Substitutions in an antibody Fv against archaeal ribosomal protein L18e

The target was the archaeal 50S ribosomal protein L18e, with this sequence: MKEKKENKNSKSAFWERAFSLLQKPRRSKKGMNLSRLSSITKEGDTVLVTDKLLGSGKMTHKLTIACDRFSASASALLKKAGCKVQSIAQLRKENPKGTGVMLVK

The starting Fv, numbered sequentially along each chain, was: VH: QVQLQQPGAELVKPGTSMKLSCKASGYTEGITLMHWVKQRPGQGLEWIGMILEQIEMGKYNENFKSKATLTVDKSSSTAYMQFSSLTSEDSAVYYCVRQFLPDYPGEPSKVYWGQGTTLTVSS VL: DIVLTQSPASLAVSLGQRATISCRASESLLKNGNNLLHWYQQKPGQPPKLLIFRASNLESGIPVRFSGSGSRTDFTLTINPVEADDVATYYCHQTRSLPQTFGSGTKLEIK

Here is the predicted structure of the unmutated complex.
Amino acid sequence: MKEKKENKNSKSAFWERAFSLLQKPRRSKKGMNLSRLSSITKEGDTVLVTDKLLGSGKMTHKLTIACDRFSASASALLKKAGCKVQSIAQLRKENPKGTGVMLVK
Amino acid sequence: QVQLQQPGAELVKPGTSMKLSCKASGYTEGITLMHWVKQRPGQGLEWIGMILEQIEMGKYNENFKSKATLTVDKSSSTAYMQFSSLTSEDSAVYYCVRQFLPDYPGEPSKVYWGQGTTLTVSS
Amino acid sequence: DIVLTQSPASLAVSLGQRATISCRASESLLKNGNNLLHWYQQKPGQPPKLLIFRASNLESGIPVRFSGSGSRTDFTLTINPVEADDVATYYCHQTRSLPQTFGSGTKLEIK
Repeated sequence: MKEKKENKNSKSAFWERAFSLLQKPRRSKKGMNLSRLSSITKEGDTVLVTDKLLGSGKMTHKLTIACDRFSASASALLKKAGCKVQSIAQLRKENPKGTGVMLVK
Repeated sequence: QVQLQQPGAELVKPGTSMKLSCKASGYTEGITLMHWVKQRPGQGLEWIGMILEQIEMGKYNENFKSKATLTVDKSSSTAYMQFSSLTSEDSAVYYCVRQFLPDYPGEPSKVYWGQGTTLTVSS
Repeated sequence: DIVLTQSPASLAVSLGQRATISCRASESLLKNGNNLLHWYQQKPGQPPKLLIFRASNLESGIPVRFSGSGSRTDFTLTINPVEADDVATYYCHQTRSLPQTFGSGTKLEIK
């Protein structure tokens, strides 16, 4: 099995798209609220959020969420709803291909 | 505001592996890339690669792909470039360069250079 | 890889005169309406210092006697008037495509 040390330029289409999206400037700075996140996801989804997560609205199901920018209220509310919250880098280590991950912006 | 701290000089023997460090201070929120640039004495500049700090994903110049590995340690705000098996060809000044990507369309990136580490690989 | 060809390799200019440095790219550097060509100044023992970004925009804190022009493949850095503090090596730098590349440099001297 190949070690991660030898994989310098990613061949995953998912992570290439994530790399590109994270670098793009935002047209609006409004962020992603929990109600919108809830409305576009389903129980058990794994999502990568490229915008800041805001603590307005409600999360109605359990997700695995990779995001590096949370309001303090968003992080607390997501954990209370039973979501697994982690850094984007941690998600990449666990899922180098991005299989089954929904990219939301 | 943003400062990058690099060791001034490193002297190493051929065939060894080592990490060059680049410690960032004055950090604010944003999406950041850390680039590394090589300059041999009296010569031009070569881009080695970059790492998107938030996802720890690197892009490399093909000429350096087998020589250098870029990493970041968020807890210490330090970026590293690790060399495999050093040779005299690796003797150079190495700069880290931090780029803050803009939040709004039309804004320029903010770019900050370290002072450079002079690496000497000598038998 | 995009090759940046700088000319001249060295340039001697009298104080108060105009210096012109050329950078030619092997491919267009235009992307989304921006020429992704930048100019740096480097003095011995120092890191490169950004002068001009996106071909023609003066970096904050850089004197107005530095200017950039050009588009697509042909770019020019102009220093007018040249002052003693301008003795340095100048590099063009492209960020249009990976790998990023630099020109070979132009040494400016006072004659």

All structures and binding effects described here were model predictions, and experiments might show something different.

Round 1. Heavy-chain Gln54Glu had a neutral predicted effect. The glutamine, in CDR-H2, only grazed target Asp68, Ile88 and Ala89, and the glutamate did the same. Turning an amide into an acid of similar size added no interaction, and the contact was probably too loose for the charge on target Asp68 to matter much. The starting design remained the parent.

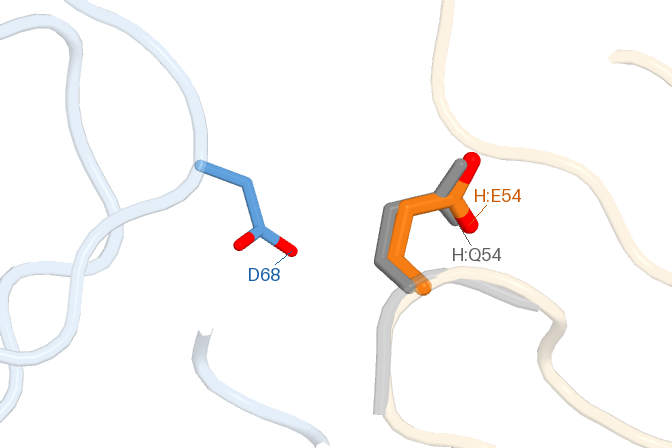
Heavy-chain Gln54Glu beside target Asp68, with the old side chain in gray, the new one in orange and target residues in blue. These views use one predicted model apiece and draw its polar contacts as dashes; the description keeps to bonds found in a majority of the models.

Round 2. For heavy-chain Gly58Asp, the predicted effect was strongly negative, and the substitution was dropped. This CDR-H2 glycine lay lightly against target Lys8 and Asn9, whereas the aspartate brushed only Asn9 and formed no salt bridge with the basic residues nearby. So small a change in contacts did not explain the size of the penalty. A charged group without a partner may have been costly here, or it may have disturbed the loop between heavy-chain Met57 and Lys59, both of which rested on the target.

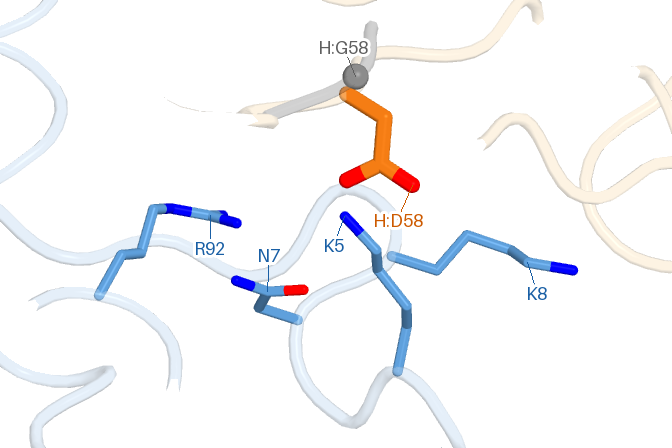
Heavy-chain Gly58Asp with target Lys5, Asn7, Lys8 and Arg92.

Round 3. Heavy-chain Tyr104Gly had a positive predicted effect. The tyrosine, in CDR-H3, had leaned on target Lys29, while the glycine made only glancing contact with target Pro25 and Arg27. Elsewhere, heavy-chain Glu107 gained a salt bridge to target Arg27, and heavy-chain Ile55 lost its contact with target Phe19. Removing the ring may have given CDR-H3 the room or flexibility to fit this basic stretch of the target more closely. The variant became the parent.

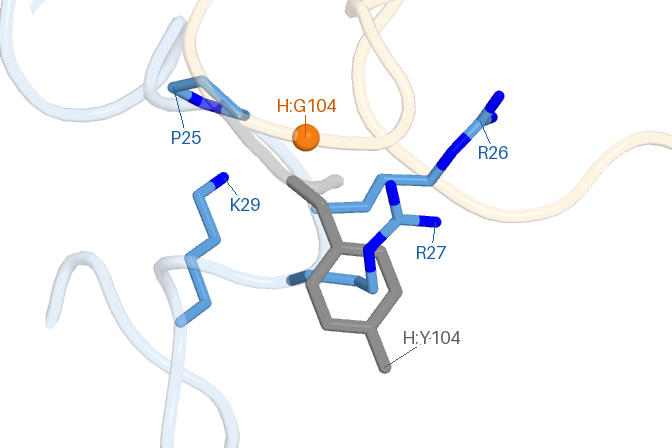
Heavy-chain Tyr104Gly with target Pro25, Arg26, Arg27 and Lys29.

Round 4. The predicted effect of heavy-chain Gly58Glu was negative. Neither the parent's glycine nor the glutamate kept a steady contact with the target, and the return of heavy-chain Ile55 to target Phe19 did not account for a loss. Both acids had now fared badly at this position, which suggested that the nearby target lysines offered no usable partner for a negative charge. Gly58 was retained.

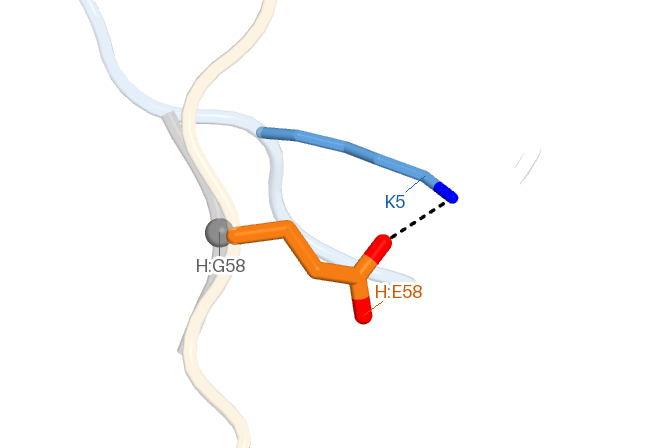
Heavy-chain Gly58Glu with target Lys5.

Round 5. With heavy-chain Gln54Val, the predicted effect was positive. In this parent the glutamine lay against target Asp68, and the valine kept that contact while also meeting target Leu22. Its heavy-chain neighbors gained contacts too, Leu52 with target Gln23 and Ile55 with target Trp15 and Arg92, although heavy-chain Ile31 drew away from target Leu22. A compact nonpolar side chain probably suited the edge of this hydrophobic patch better than glutamine or glutamate. Val54 was carried forward with Gly104.

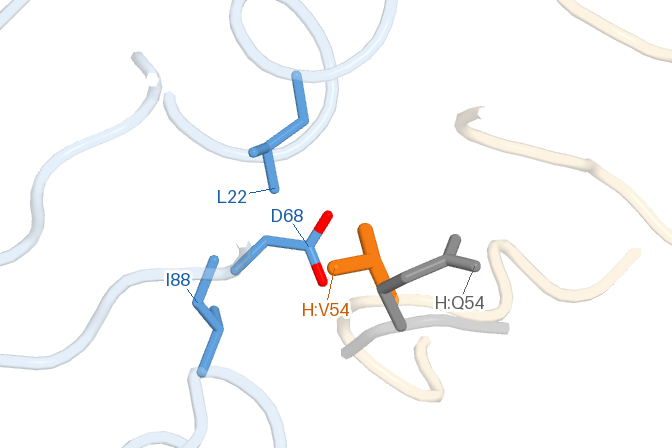
Heavy-chain Gln54Val with target Leu22, Asp68 and Ile88.

Round 6. Heavy-chain Leu52Pro produced a large negative predicted effect. The CDR-H2 leucine had spanned Phe19, Leu22 and Gln23 on one face of a target helix, but proline reached only Phe19. Heavy-chain Ile55 also lost target Trp15 and Arg92, and heavy-chain Glu56 lost target Ala89. New contacts from heavy-chain Leu33 and Ile55 to target Phe19, and from heavy-chain Val54 to target Ile88, did not compensate. Proline's short reach and constrained backbone probably shifted the way the whole loop sat, and the parent kept its leucine.

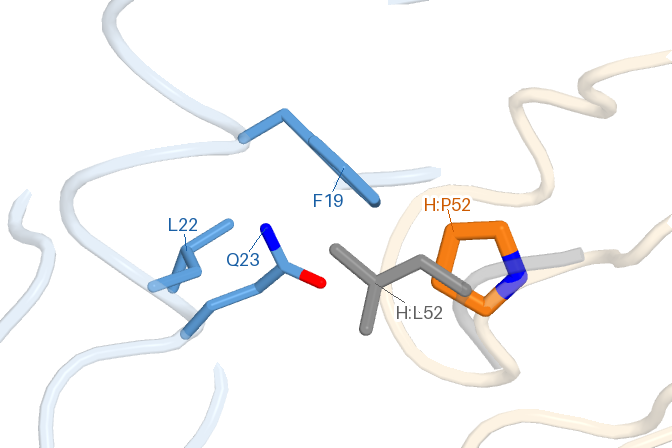
Heavy-chain Leu52Pro with target Phe19, Leu22 and Gln23.

Round 7. Heavy-chain Gly58Ala was predicted to be neutral and was not adopted. The glycine's faint contact with target Asn9 disappeared, as did the packing of heavy-chain framework residue Thr69 against target Lys8. Since a methyl group was tolerated, the position did not strictly need glycine. The penalties for aspartate and glutamate more likely came from their charge or greater bulk.

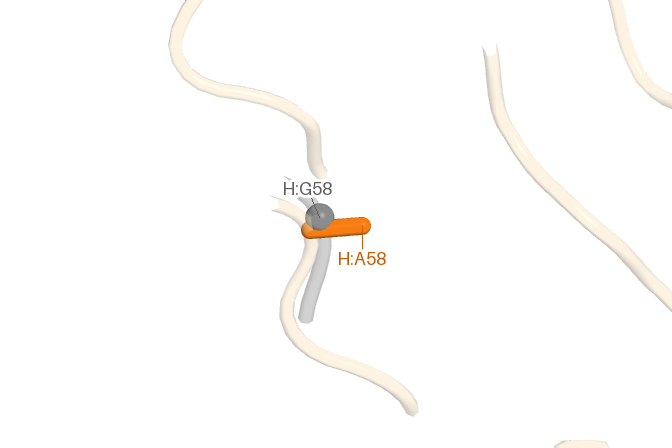
Heavy-chain Gly58Ala, with no target residue near enough to be drawn.

Round 8. The predicted effect of heavy-chain Met50Trp was strongly negative. The methionine, at the base of CDR-H2, rested on target Phe19, and so did the tryptophan. However, heavy-chain Leu52 lost target Gln23, and heavy-chain Pro102 lost its backbone hydrogen bond to target Arg26. The large, rigid indole may have crowded a space that flexible methionine filled easily, nudging the target helix out of position. Met50 stayed.

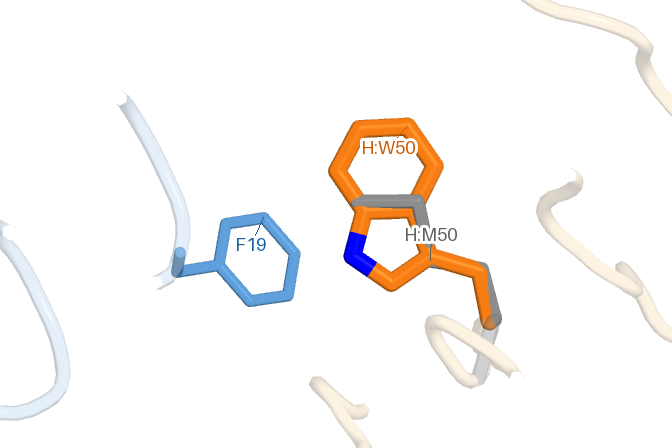
Heavy-chain Met50Trp with target Phe19.

Round 9. Heavy-chain Val54Thr gave a negative predicted effect. Threonine has nearly the shape of valine, with a hydroxyl in place of a methyl, yet it gave up the contacts with target Leu22 and Asp68 and instead formed a backbone-to-backbone hydrogen bond with target Ala89. Heavy-chain Ile55 regained target Phe19, while heavy-chain Leu52 lost target Gln23. Taken with glutamine and glutamate, this suggested that nonpolar contact with target Leu22 was what made valine useful, and the parent was unchanged.

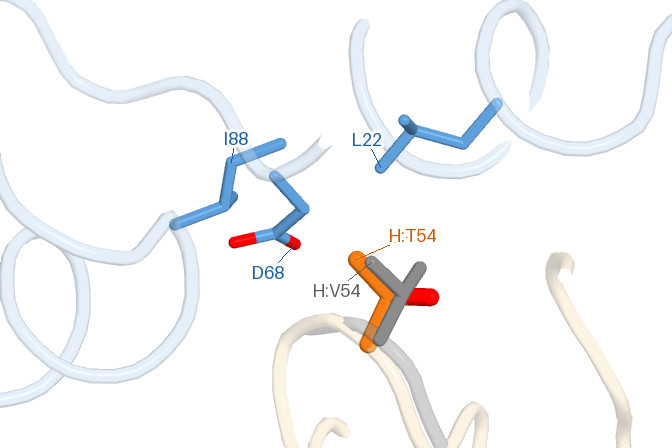
Heavy-chain Val54Thr with target Leu22, Asp68 and Ile88.

Round 10. For heavy-chain Met50Phe, the predicted effect was neutral, so methionine was kept. The phenyl ring took over the contact with target Phe19, and heavy-chain Met57 gained a contact with target Glu16. The backbone hydrogen bond from heavy-chain Pro102 to target Arg26 was lost, just as with tryptophan, so that loss alone was unlikely to explain round 8. The site seemed to accept an aromatic residue provided it was not too large.

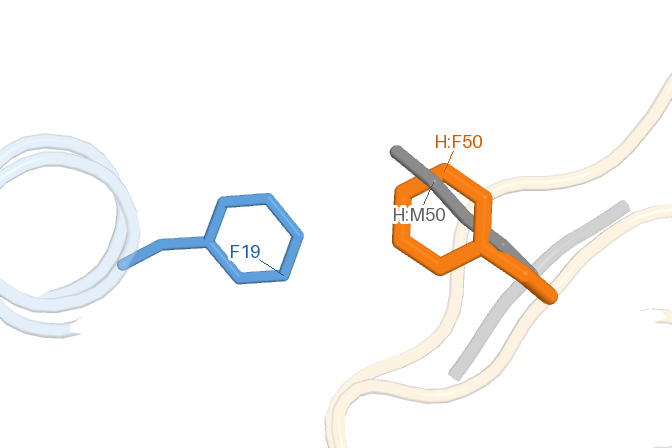
Heavy-chain Met50Phe with target Phe19.

Round 11. Heavy-chain Ile55Lys had a strongly negative predicted effect and was discarded. The CDR-H2 isoleucine had nestled among target Trp15, Leu22, Ile88 and Arg92, bridging two helices. With lysine, the complex could not be modelled reliably, so no new contacts could be assigned. A likely reason was that the substitution put a positive charge into a mostly hydrophobic pocket, next to an arginine that would repel it.

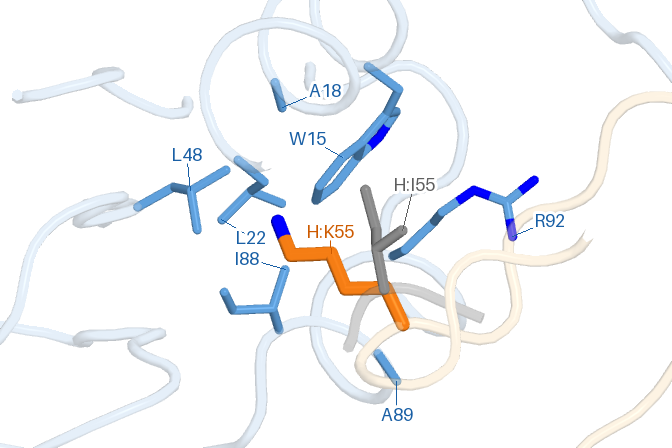
Heavy-chain Ile55Lys laid onto the parent's pose, with target Trp15, Ala18, Leu22, Leu48, Ile88, Ala89 and Arg92.

Round 12. With heavy-chain Pro102Lys, the predicted effect was negative. The CDR-H3 proline had made a backbone-to-backbone hydrogen bond with target Arg26, whereas the lysine merely skimmed target Pro25. Heavy-chain Asp103 lost its own backbone bond to target Arg26, and heavy-chain Leu52 lost target Leu22. Proline may have held CDR-H3 in a shape that paired with the target loop, and an added positive charge may also have been unwelcome beside that basic segment. Pro102 was retained.

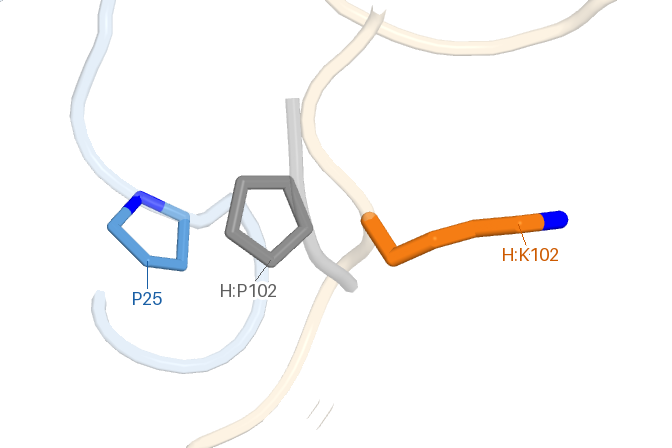
Heavy-chain Pro102Lys with target Pro25.

Round 13. The predicted effect of heavy-chain Ile31Arg was positive. In the parent, this CDR-H1 isoleucine had only marginal contact with target Leu22, Lys29 and Asp68. The arginine hydrogen-bonded to the backbone of target Leu22 and Lys24, where the helix gave way to a loop. Helix ends often expose carbonyl oxygens that suit a guanidinium group, and this apparently outweighed the like charge of target Arg26 close by. Heavy-chain Met57 gained target Glu16, while heavy-chain Leu52 lost target Leu22 and Gln23, and heavy-chain Glu56 lost a salt bridge to target Lys93. Arg31 joined Val54 and Gly104 in the parent.

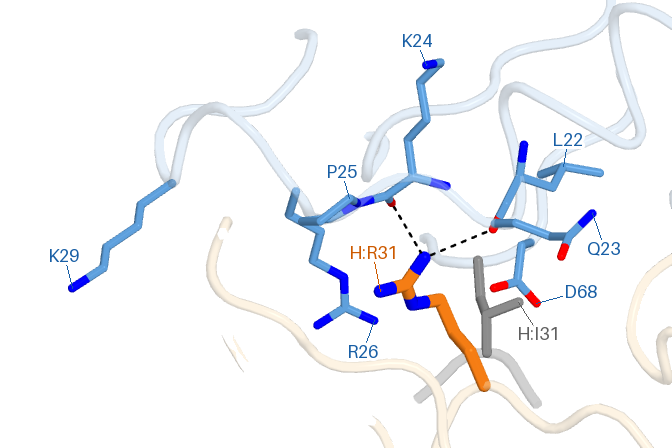
Heavy-chain Ile31Arg with target Leu22, Gln23, Lys24, Pro25, Arg26, Lys29 and Asp68.

Round 14. Heavy-chain Ser109Asn was neutral in its predicted effect. Neither side chain at this CDR-H3 position engaged the target steadily, so exchanging one small polar residue for another had little to act on. The serine was kept.

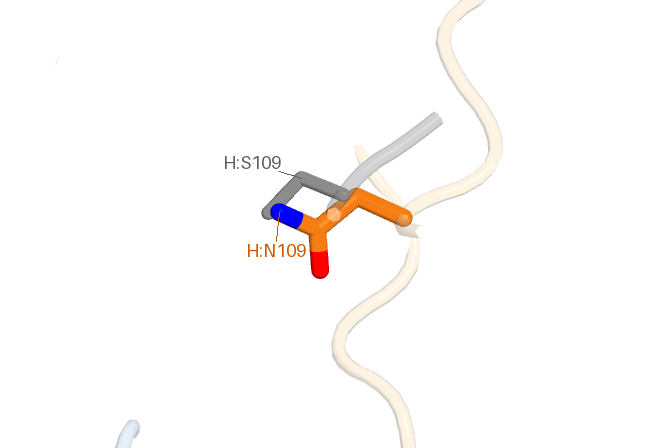
Heavy-chain Ser109Asn, with no target residue within drawing range.

Round 15. For heavy-chain Leu33Gln, the predicted effect was neutral and the parent stood. The CDR-H1 leucine sat at the fringe of target Phe19 and Gln23, and the glutamine formed a hydrogen bond with Gln23. Heavy-chain Glu56 recovered its salt bridge to target Lys93, but heavy-chain Asp103 lost one to target Arg26. These changes may have cancelled out, and a new hydrogen bond often adds little when it replaces bonds to water.

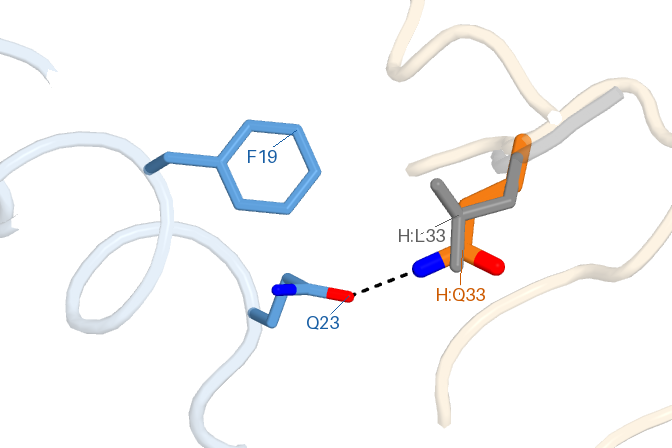
Heavy-chain Leu33Gln with target Phe19 and Gln23.

Round 16. Heavy-chain Pro105Tyr had a neutral predicted effect and was left out. The CDR-H3 proline lightly touched target Pro25 and Arg26, and the much larger tyrosine managed only a slight contact with Pro25. The ring evidently found no surface to settle on, and this proline appeared more dispensable than heavy-chain Pro102.

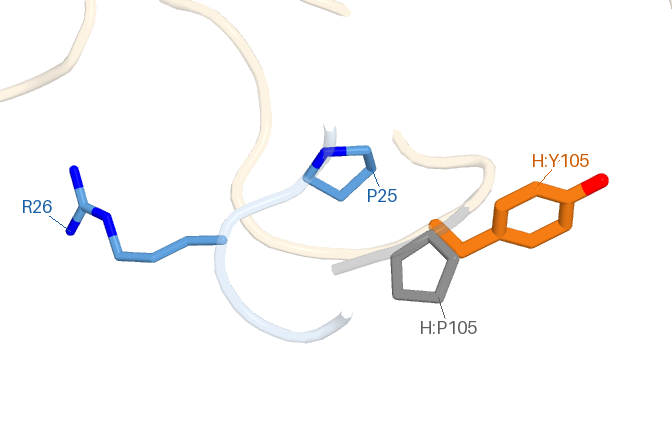
Heavy-chain Pro105Tyr with target Pro25 and Arg26.

Round 17. The predicted effect of heavy-chain Leu33Phe was neutral. Phenylalanine made firm contact with target Phe19 and Gln23, which leucine had only grazed. Heavy-chain Arg31 added a hydrogen bond to the backbone of target Gln23, heavy-chain Asp103 gained a backbone bond to target Arg27, and heavy-chain Glu56 again paired with target Lys93. As with glutamine, though, the salt bridge from heavy-chain Asp103 to target Arg26 was lost, which may have offset the gains. Leu33 was retained.

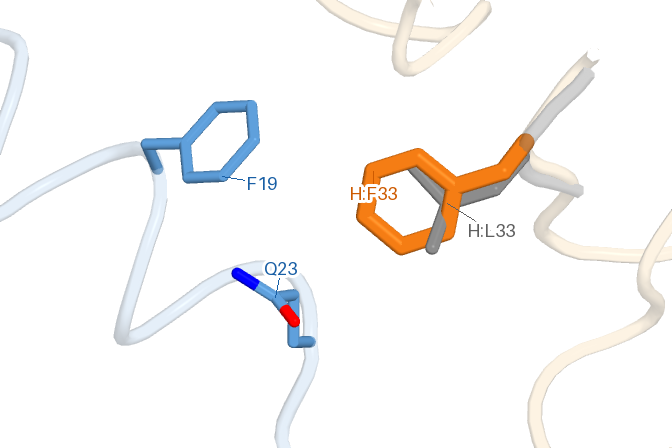
Heavy-chain Leu33Phe with target Phe19 and Gln23.

The best design overall was the parent from round 13, heavy-chain Ile31Arg+Gln54Val+Tyr104Gly. Its predicted effect relative to the start was strongly positive, and its interface was modelled with confidence.

Its sequence was: VH: QVQLQQPGAELVKPGTSMKLSCKASGYTEGRTLMHWVKQRPGQGLEWIGMILEVIEMGKYNENFKSKATLTVDKSSSTAYMQFSSLTSEDSAVYYCVRQFLPDGPGEPSKVYWGQGTTLTVSS VL: DIVLTQSPASLAVSLGQRATISCRASESLLKNGNNLLHWYQQKPGQPPKLLIFRASNLESGIPVRFSGSGSRTDFTLTINPVEADDVATYYCHQTRSLPQTFGSGTKLEIK

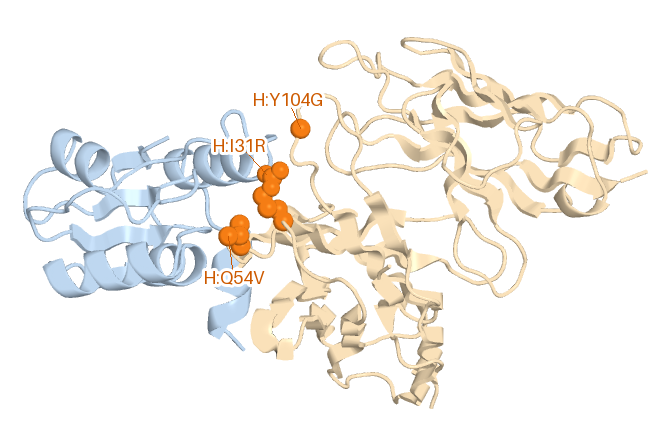
The whole final complex, with the target in pale blue, the binder in pale orange and the side chains that differ from the start as orange spheres.

The predictions favored an interface centered on CDR-H2 and the target's hydrophobic helical surface, with the light chain unchanged and making no notable contact. Heavy-chain Ile55 filled the pocket formed by target Trp15, Leu22, Ile88 and Arg92, and small, nonpolar heavy-chain Val54 met target Leu22. Target Phe19 was best served by leucine at heavy-chain position 52 and methionine or phenylalanine at position 50. Heavy-chain Met57 and Lys59 also covered it, with Lys59 forming a salt bridge to target Glu16. Heavy-chain Glu56 met target Ala89 and Arg92, and heavy-chain framework residues Tyr60, Lys65, Ala68 and Thr69 surrounded target Lys8. Those supporting residues were never varied, so their importance rested on contacts alone.

At the target's helix end and basic loop, the predictions favored backbone hydrogen bonding. That meant arginine at heavy-chain position 31 to reach target Leu22 and Lys24, and a CDR-H3 with Pro102 and Gly104, in which Asp103 paired with both the backbone and the charge of target Arg26. The substitutions tried at heavy-chain positions 33, 105 and 109 made little difference. In the heavy chain, the predictions argued against lysine at 55 or 102, proline at 52, tryptophan at 50, a polar residue in place of Val54, and an acid at 58, where glycine or alanine served.